The target is the response regulator receiver protein from Thermosphaera aggregans: MVGNNIIVVTVGKGWVSSLASSEKLLVYDMDSRKILAEIPSPGINIDVLEDLLDEYDASILVSTSIPEESILAIEEGGVKIHIVKPVKLEEFLENL

The starting design is an 81-residue minibinder: SRRERIERIRRLLEELRRSEGSDKYDLVLLRVIIELMILLSERARERGRRRSEARAEVWRLYDLAERDPEAFIREVRRVIQ

Structure prediction before any mutation:
């Protein structure tokens, strides 16, 4: 039923940001095109990040950069990493 | 509608090709992946297949996009028909 249709976006200061500098994680449902949650970002605390990604059954993590040492752990959890250049959150959402 | 989604994917693939080398490329690619996930998940459910099979196909295509963008475009066009 739920087909891994959740993306998580690292956000800071109204922009899609790096994981390290992010203030919030935005949880977005691809099907409904709605924001399900805005939660405090764990930053580079990978254990907390993995728990959050698992909680929402996230398919894709969108960020401007992810520390190399975190990439393997995230991908092993079944989450694809998609890197974008910095972009205002409003512009990012308008293009979804 | 499914037909509208397939046409949308075709238009996004044209936009993806045009956006190569630009700041927009990764955003357009993400849009293609999102639409593919929705389409293939719906098809899997209708055919009694597991959701994980749709996800695996999308990830295969996503990985292809990094290696060979033109092959990605050709394969997506074949798959969505």
């Amino acid at each position: 039923m739920v087909g891994n249709n959740i993306i998580v976006v690292t956000v800071g200061k109204g922009w899609v940001s790096s994981l390290a500098s992010s203030e919030k994680l935005l949880v977005y449902d691809m099907d409904s095109r709605k924001i399900l949650a805005e939660i405090p970002s764990p930053g580079i605390n990978i254990d907390v990040l993995e728990d959050l990604l698992d909680e929402y059954d996230a398919s894709i993590l969108v960020s401007t950069s992810i520390p190399e040492e975190s990439i393997l752990a995230i991908e092993e959890g079944g989450v694809k990493i998609h890197i974008v250049k910095p972009v205002k959150l409003e512009e990012f959402l308008e293009n979804l | 509608s499914r037909r509208e989604r397939i046409e949308r994917i075709r238009r996004l693939l044209e936009e993806l090709r045009r956006s190569e080398g630009s700041d927009k490329y990764d955003l357009v690619l993400l849009r293609v992946i999102i639409e593919l996930m929705i389409l293939l998940s719906e098809r899997a459910r209708e055919r009694g297949r597991r959701r994980s099979e749709a996800r695996a196909e999308v990830w295969r295509l996503y990985d292809l996009a990094e290696r060979d963008p033109e092959a990605f475009i050709r394969e997506v066009r074949r798959v969505i028909q």

The binder's second and third helices lie against a hydrophobic patch formed by the target's Ile60, Val62, Val84, Phe92 and Leu96, beside a strand carrying Lys80 and His82. All structures and outcomes here are computed predictions, plausible but never measured. Each trial modifies the best design so far, called the parent.

Trial 1: what do L30G, I34D and R51N do together? Binder Leu30 sits among the target's Ile60, Val62, His82, Phe92 and Leu96, Ile34 meets target Met30, and Arg51 grazes target Met1 and Val2.

Prediction: Computed binding falls sharply, and the binder cannot be placed reliably. Removing leucine's side chain and putting a charge beside methionine probably both cost hydrophobic contact, though their effects cannot be separated.

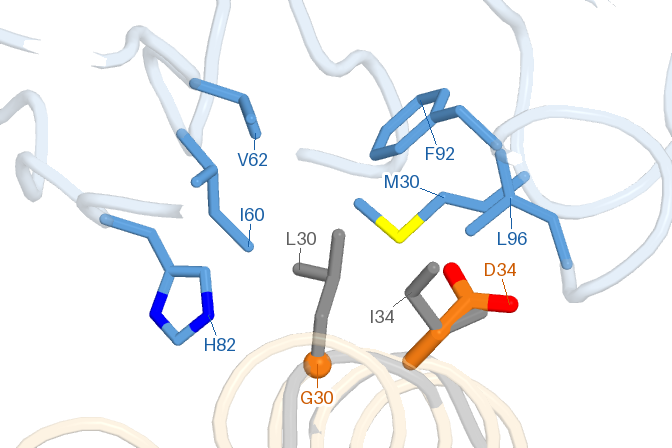
L30G and I34D, laid onto the parent's pose near target Met30, Ile60 and Phe92, with old side chains gray, new ones orange and target residues blue. Throughout, dashed lines are the polar contacts of just the one model drawn; the text goes by what most predictions agree on, which may be fewer bonds.

Trial 2: how does M37R fare, given that binder Met37 only brushes target Asn4?

Prediction: This is expected to be a much weaker binder. Arg37 hydrogen-bonds to target Asn5 and binder Ile34 reaches target Leu96, so the contacts do not explain the drop. One possibility is the cost of partly burying a charge.

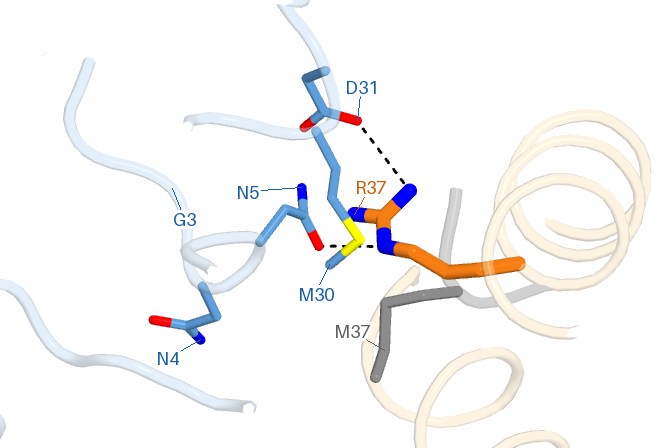
M37R beside target Asn4, Asn5 and Met30.

Trial 3: what follows from D23G, L27W and R31S? Binder Asp23 forms a salt bridge with target Lys85, Leu27 rests on target Val84 and Phe92, and Arg31 touches target Asn95 and Leu96, hydrogen-bonding to the former's backbone.

Prediction: The combination is predicted to weaken binding. Gly23 loses the salt bridge, and Trp27 keeps target Val84 but trades Phe92 for Val87, Glu91 and Asn95. Ser31 retains only the hydrogen bond. Any of these losses could contribute.

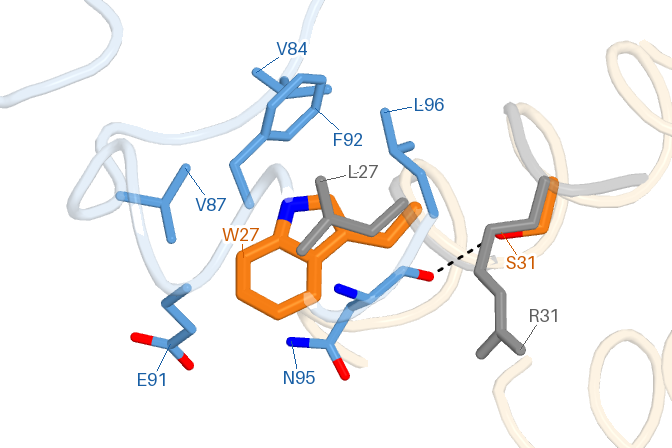
L27W and R31S with target Val84, Glu91, Phe92 and Asn95.

Trial 4: does R51I matter? Arg51, on the binder's third helix, skims target Met1 and Val2.

Prediction: Computed binding stays about level, and the parent stands. Ile51 has no lasting target contact, and the arginine probably had little to lose in this design.

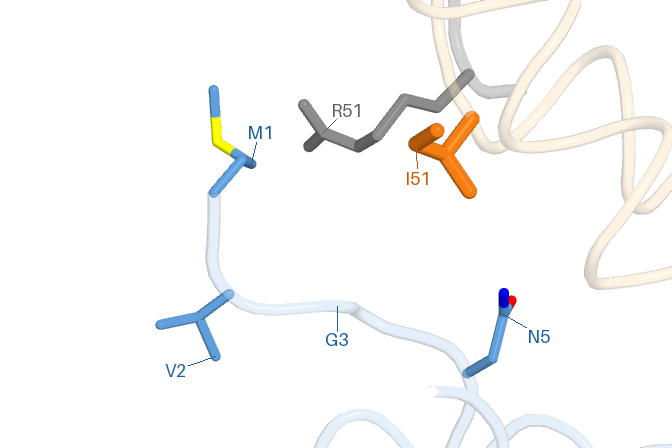
R51I near target Met1, Val2 and Asn5.

Trial 5: what about D26S, L30F and R31K? Binder Asp26 makes a backbone hydrogen bond with target His82 and touches Val84. Binder Leu30 occupies the hydrophobic patch, while Arg31 lies along target Asn95 and Leu96.

Prediction: Binding is predicted to weaken greatly, and no dependable bound arrangement emerges. Phenylalanine may be too bulky for leucine's place, although the other two changes could share the blame.

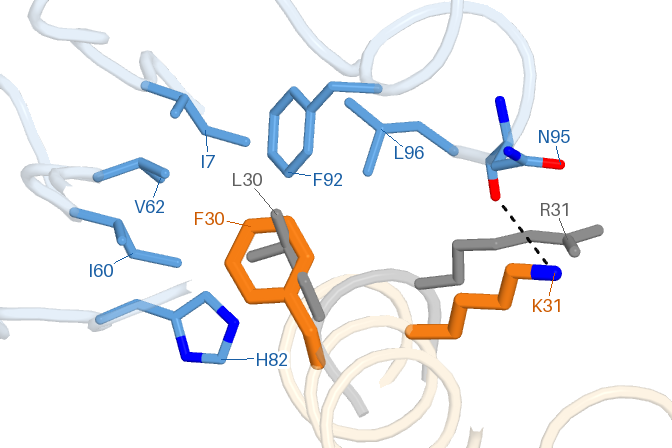
L30F and R31K with target Ile60, His82, Phe92 and Asn95.

Trial 6: what does S41T do, at a second-helix serine with no persistent target contact?

Prediction: Computed binding goes up, and this becomes the parent. Thr41 hydrogen-bonds to target Asn5, which binder Met37 now touches too, and binder Arg51 bonds to the backbone of target Asn4. Threonine's extra methyl may hold its hydroxyl toward this polar loop.

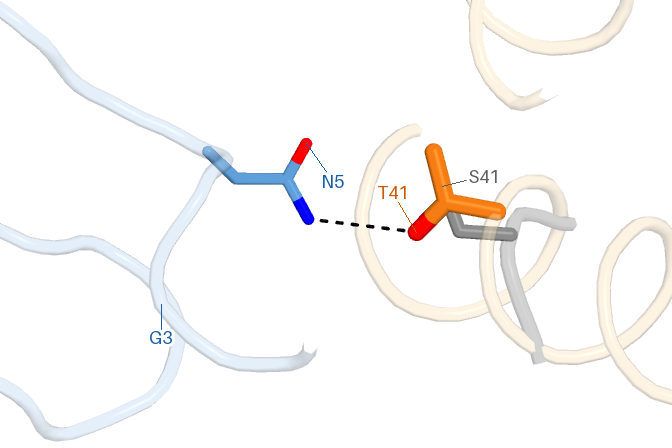
S41T beside target Gly3 and Asn5.

Trial 7: how does L30M fare alone? Binder Leu30 is surrounded by target Ile60, Val62, His82, Phe92 and Leu96.

Prediction: The variant is expected to be a far weaker binder, and its position on the target is uncertain. Methionine is hydrophobic and similar in size, so the patch probably depends on leucine's compact, branched shape. That also fits the glycine and phenylalanine trials.

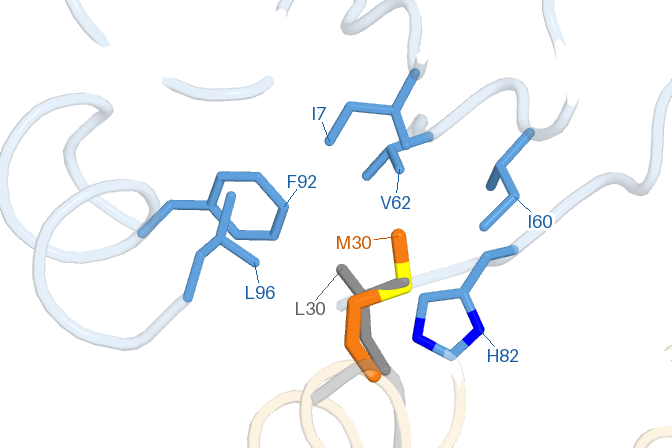
L30M among target Ile60, Val62, His82, Phe92 and Leu96.

Trial 8: what comes of Y62H? Tyr62, on the binder's third helix, leans on target Lys80 and His82 and hydrogen-bonds to the latter.

Prediction: The change is predicted to strengthen binding and is carried forward. His62 keeps those contacts. Binder Arg55 gains hydrogen bonds to the backbone of target Ala58 and Gly78, while binder Trp59 exchanges target Ser59 and Ile60 for Glu75. The smaller ring may let the helix settle differently.

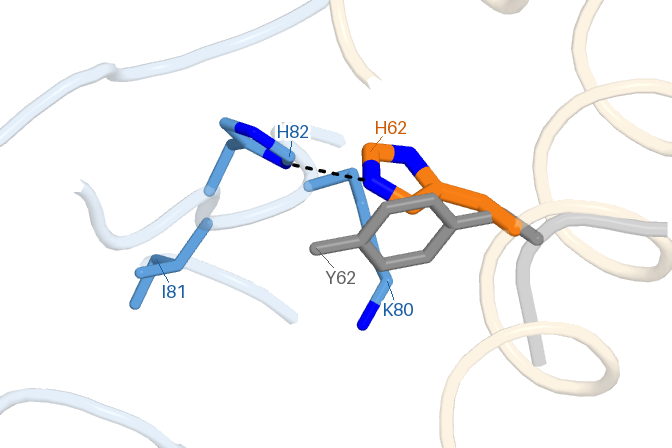
Y62H with target Lys80, Ile81 and His82.

Trial 9: what happens with E35Q, W59F and E66Q? Binder Glu35 and Glu66 form salt bridges with target Arg33 and Lys80, respectively. Binder Trp59 covers target Glu75, Gly78, Val79 and Lys80.

Prediction: This is expected to be a stronger binder, and all three changes join the parent. Neither glutamine holds a target contact, and Phe59 swaps target Glu75 for Ser59. Binder Lys24 gains a salt bridge to target Glu91, Arg5 is no longer near the like charge of target Arg33, and His62 loses its packing against target His82. A better ring fit or charge balance may outweigh the losses, but no single change can be credited.

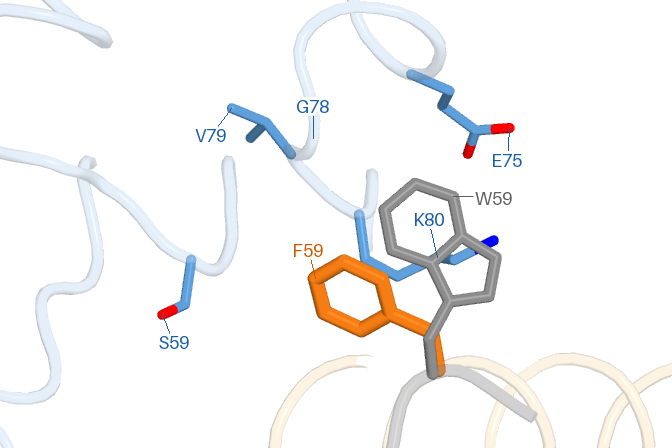
W59F against target Ser59, Glu75, Gly78, Val79 and Lys80.

Trial 10: what is the effect of R55H? Binder Arg55 now forms a salt bridge with target Asp57 and hydrogen-bonds to its backbone and to target Ser59.

Prediction: Computed binding hardly moves, so the parent stays. His55 bonds to target Asn5 instead, while binder Leu30 and Phe59 lose touch with target Ile60 and Val79, respectively. The new bond may offset the losses.

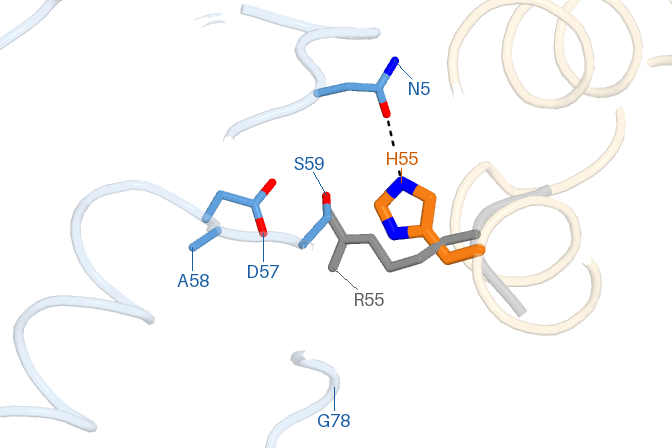
R55H near target Asn5, Asp57 and Ser59.

Trial 11: how does L27E play out, where binder Leu27 rests on target Val84 and Phe92?

Prediction: Binding is expected to be about the same, and Leu27 remains. Glu27 keeps both contacts and adds target Val87, but sits near the like-charged Glu91. Its methylene groups may supply enough of leucine's packing.

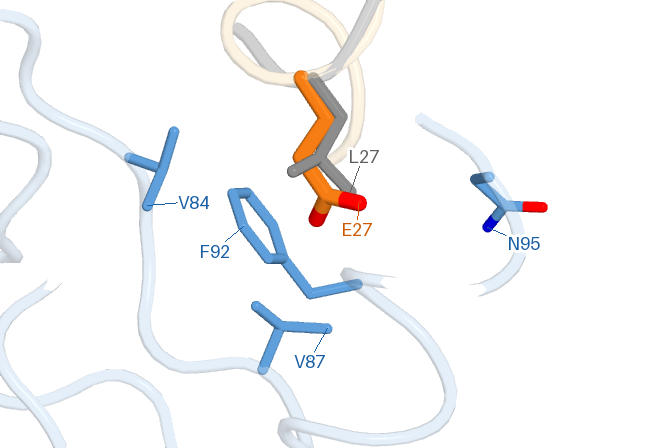
L27E with target Val84, Val87 and Phe92.

Trial 12: does I38L make a difference? Binder Ile38 lies against target Met30 and Asp31.

Prediction: The swap leaves computed binding essentially unchanged and is not kept. Leu38 holds both contacts and adds target Asn5, suggesting that these loops accept either shape.

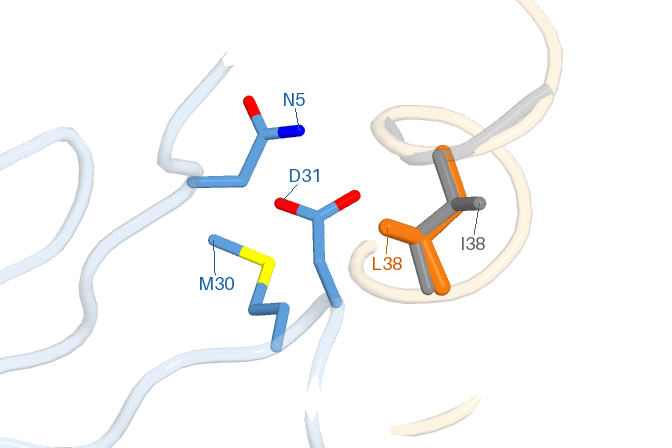
I38L beside target Asn5, Met30 and Asp31.

Trial 13: what about E20I, in a binder loop where Glu20 has no regular partner on the target?

Prediction: No real shift in binding is predicted, and the parent is retained. Ile20 finds no partner either, probably because it lies outside the interface.

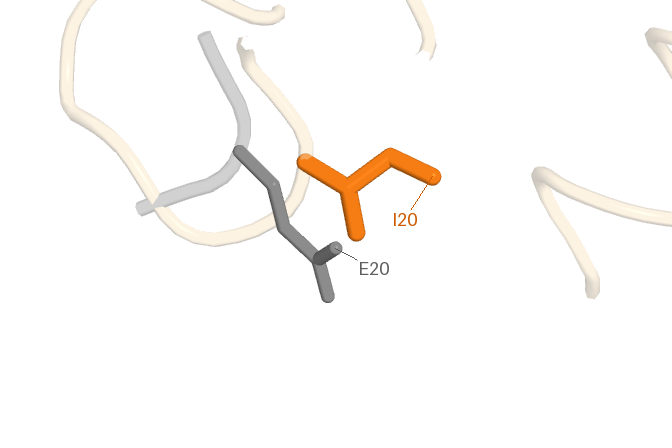
E20I, with no target residue close enough to draw.

Trial 14: what do R31L, F59H and H62E do together? Binder Arg31 bonds to the backbone of target Asn95, and Phe59 covers target Ser59 and Gly78 through Lys80. Binder His62 touches target Lys80 and bonds to His82.

Prediction: Computed binding goes down steeply. Leu31 touches target Asn95 and Leu96 without the hydrogen bond. His59 bonds to the backbone of target Gly78 but packs only against Lys80, and Glu62 still bonds to target His82. Despite some new contacts elsewhere, binder Asp26 loses its backbone bond, Leu27 leaves target Val84, and Leu29 leaves target His82. Together the changes may pull the second helix off that strand.

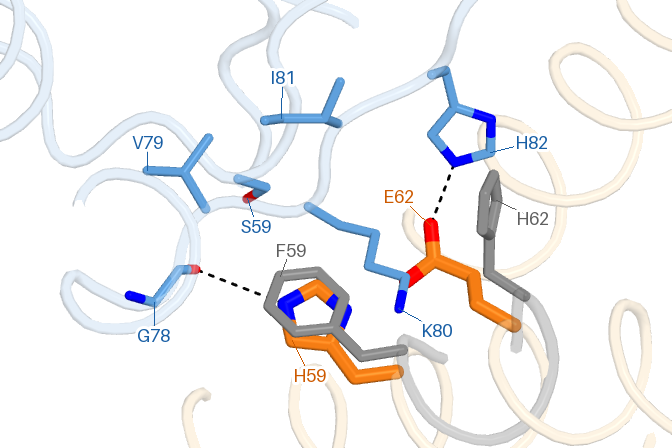
F59H and H62E with target Gly78, Lys80 and His82.

Trial 15: how does R31K fare alone, where binder Arg31 touches target Asn95 and bonds to its backbone?

Prediction: It is expected to bind about as well as the parent, which stays. Lys31 lacks the hydrogen bond but lies along target Asn95 and Leu96. That bond seems dispensable, which points toward the other changes in trial 5, although the parent there differs.

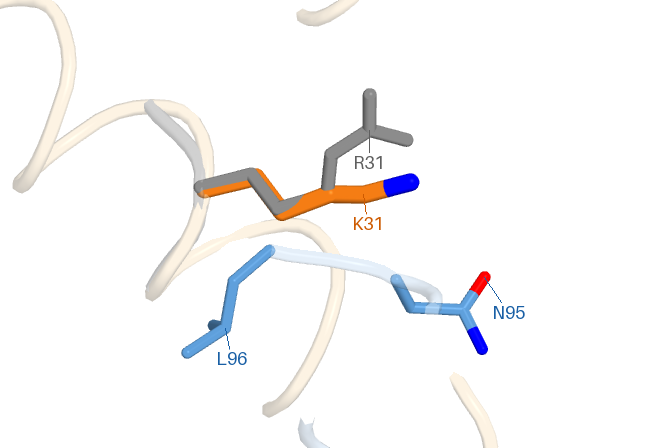
R31K beside target Asn95 and Leu96.

Trial 16: what does D26E bring? Binder Asp26 has a backbone hydrogen bond with target His82 and contacts Val84.

Prediction: Computed binding holds steady, and the change is not adopted. Glu26 keeps both interactions, reaches target Ile83 and forms a salt bridge with Lys85. Restraining a longer side chain may cost what those additions gain.

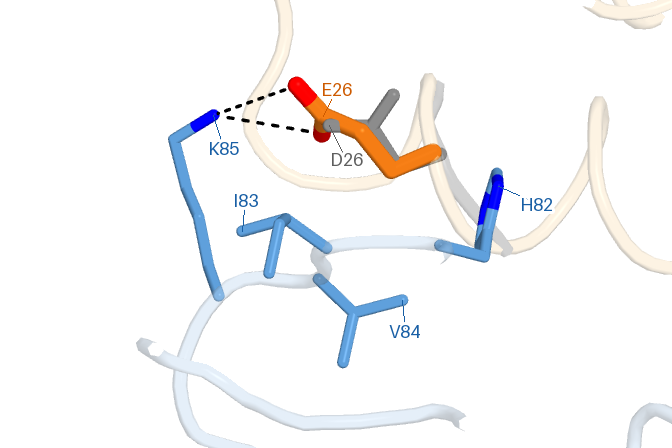
D26E along target His82, Ile83, Val84 and Lys85.

Trial 17: what happens with R55K, given binder Arg55's salt bridge to target Asp57 and hydrogen bonds to Asp57 and Ser59?

Prediction: Binding is predicted to be similar, and the parent stays. Lys55 merely rests on target Ser59, and binder Lys24 loses its salt bridge, while Ile34 gains target Leu96. As with histidine, arginine's polar bonds appear replaceable, perhaps because water competes for them.

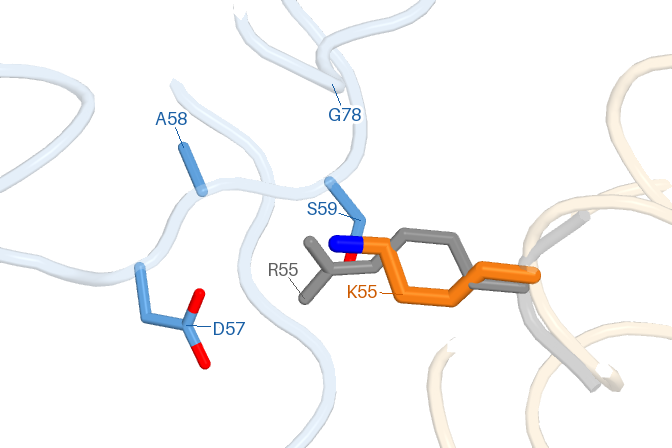
R55K near target Asp57, Ala58 and Ser59.

The best design overall comes from trial 9. It carries E35Q, S41T, W59F, Y62H and E66Q, and is expected to be a much stronger binder than the starting design: SRRERIERIRRLLEELRRSEGSDKYDLVLLRVIIQLMILLTERARERGRRRSEARAEVFRLHDLAQRDPEAFIREVRRVIQ

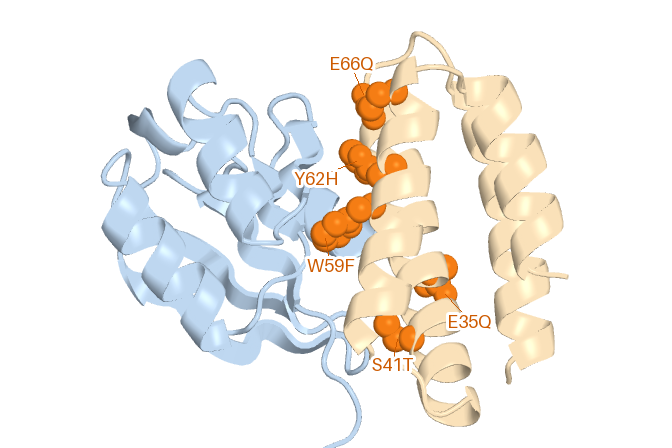
The final complex, with the target pale blue, the binder pale orange and side chains that differ from the start as orange spheres.

Above all, the predictions favor leucine at binder position 30, seated among target Ile60, Val62, His82, Phe92 and Leu96. Even methionine is best avoided there. Nearby, binder Asp26, Leu27 and Leu29 hold the second helix against target His82 and Val84, and glutamate at 26 or 27 is tolerated with those contacts intact.

Around this core, the predictions favor threonine at binder position 41 for target Asn5, methionine over arginine at 37, and histidine over tyrosine at 62 for target His82. Phenylalanine at 59 is favored alongside glutamines at 35 and 66, though these are only tested together. Binder positions 31 and 55 accept lysine, and 38 takes leucine or isoleucine. The combinations to avoid are those that strip packing from the hydrophobic patch or the neighboring strand, and an extra hydrogen bond or salt bridge is no guarantee of stronger predicted binding.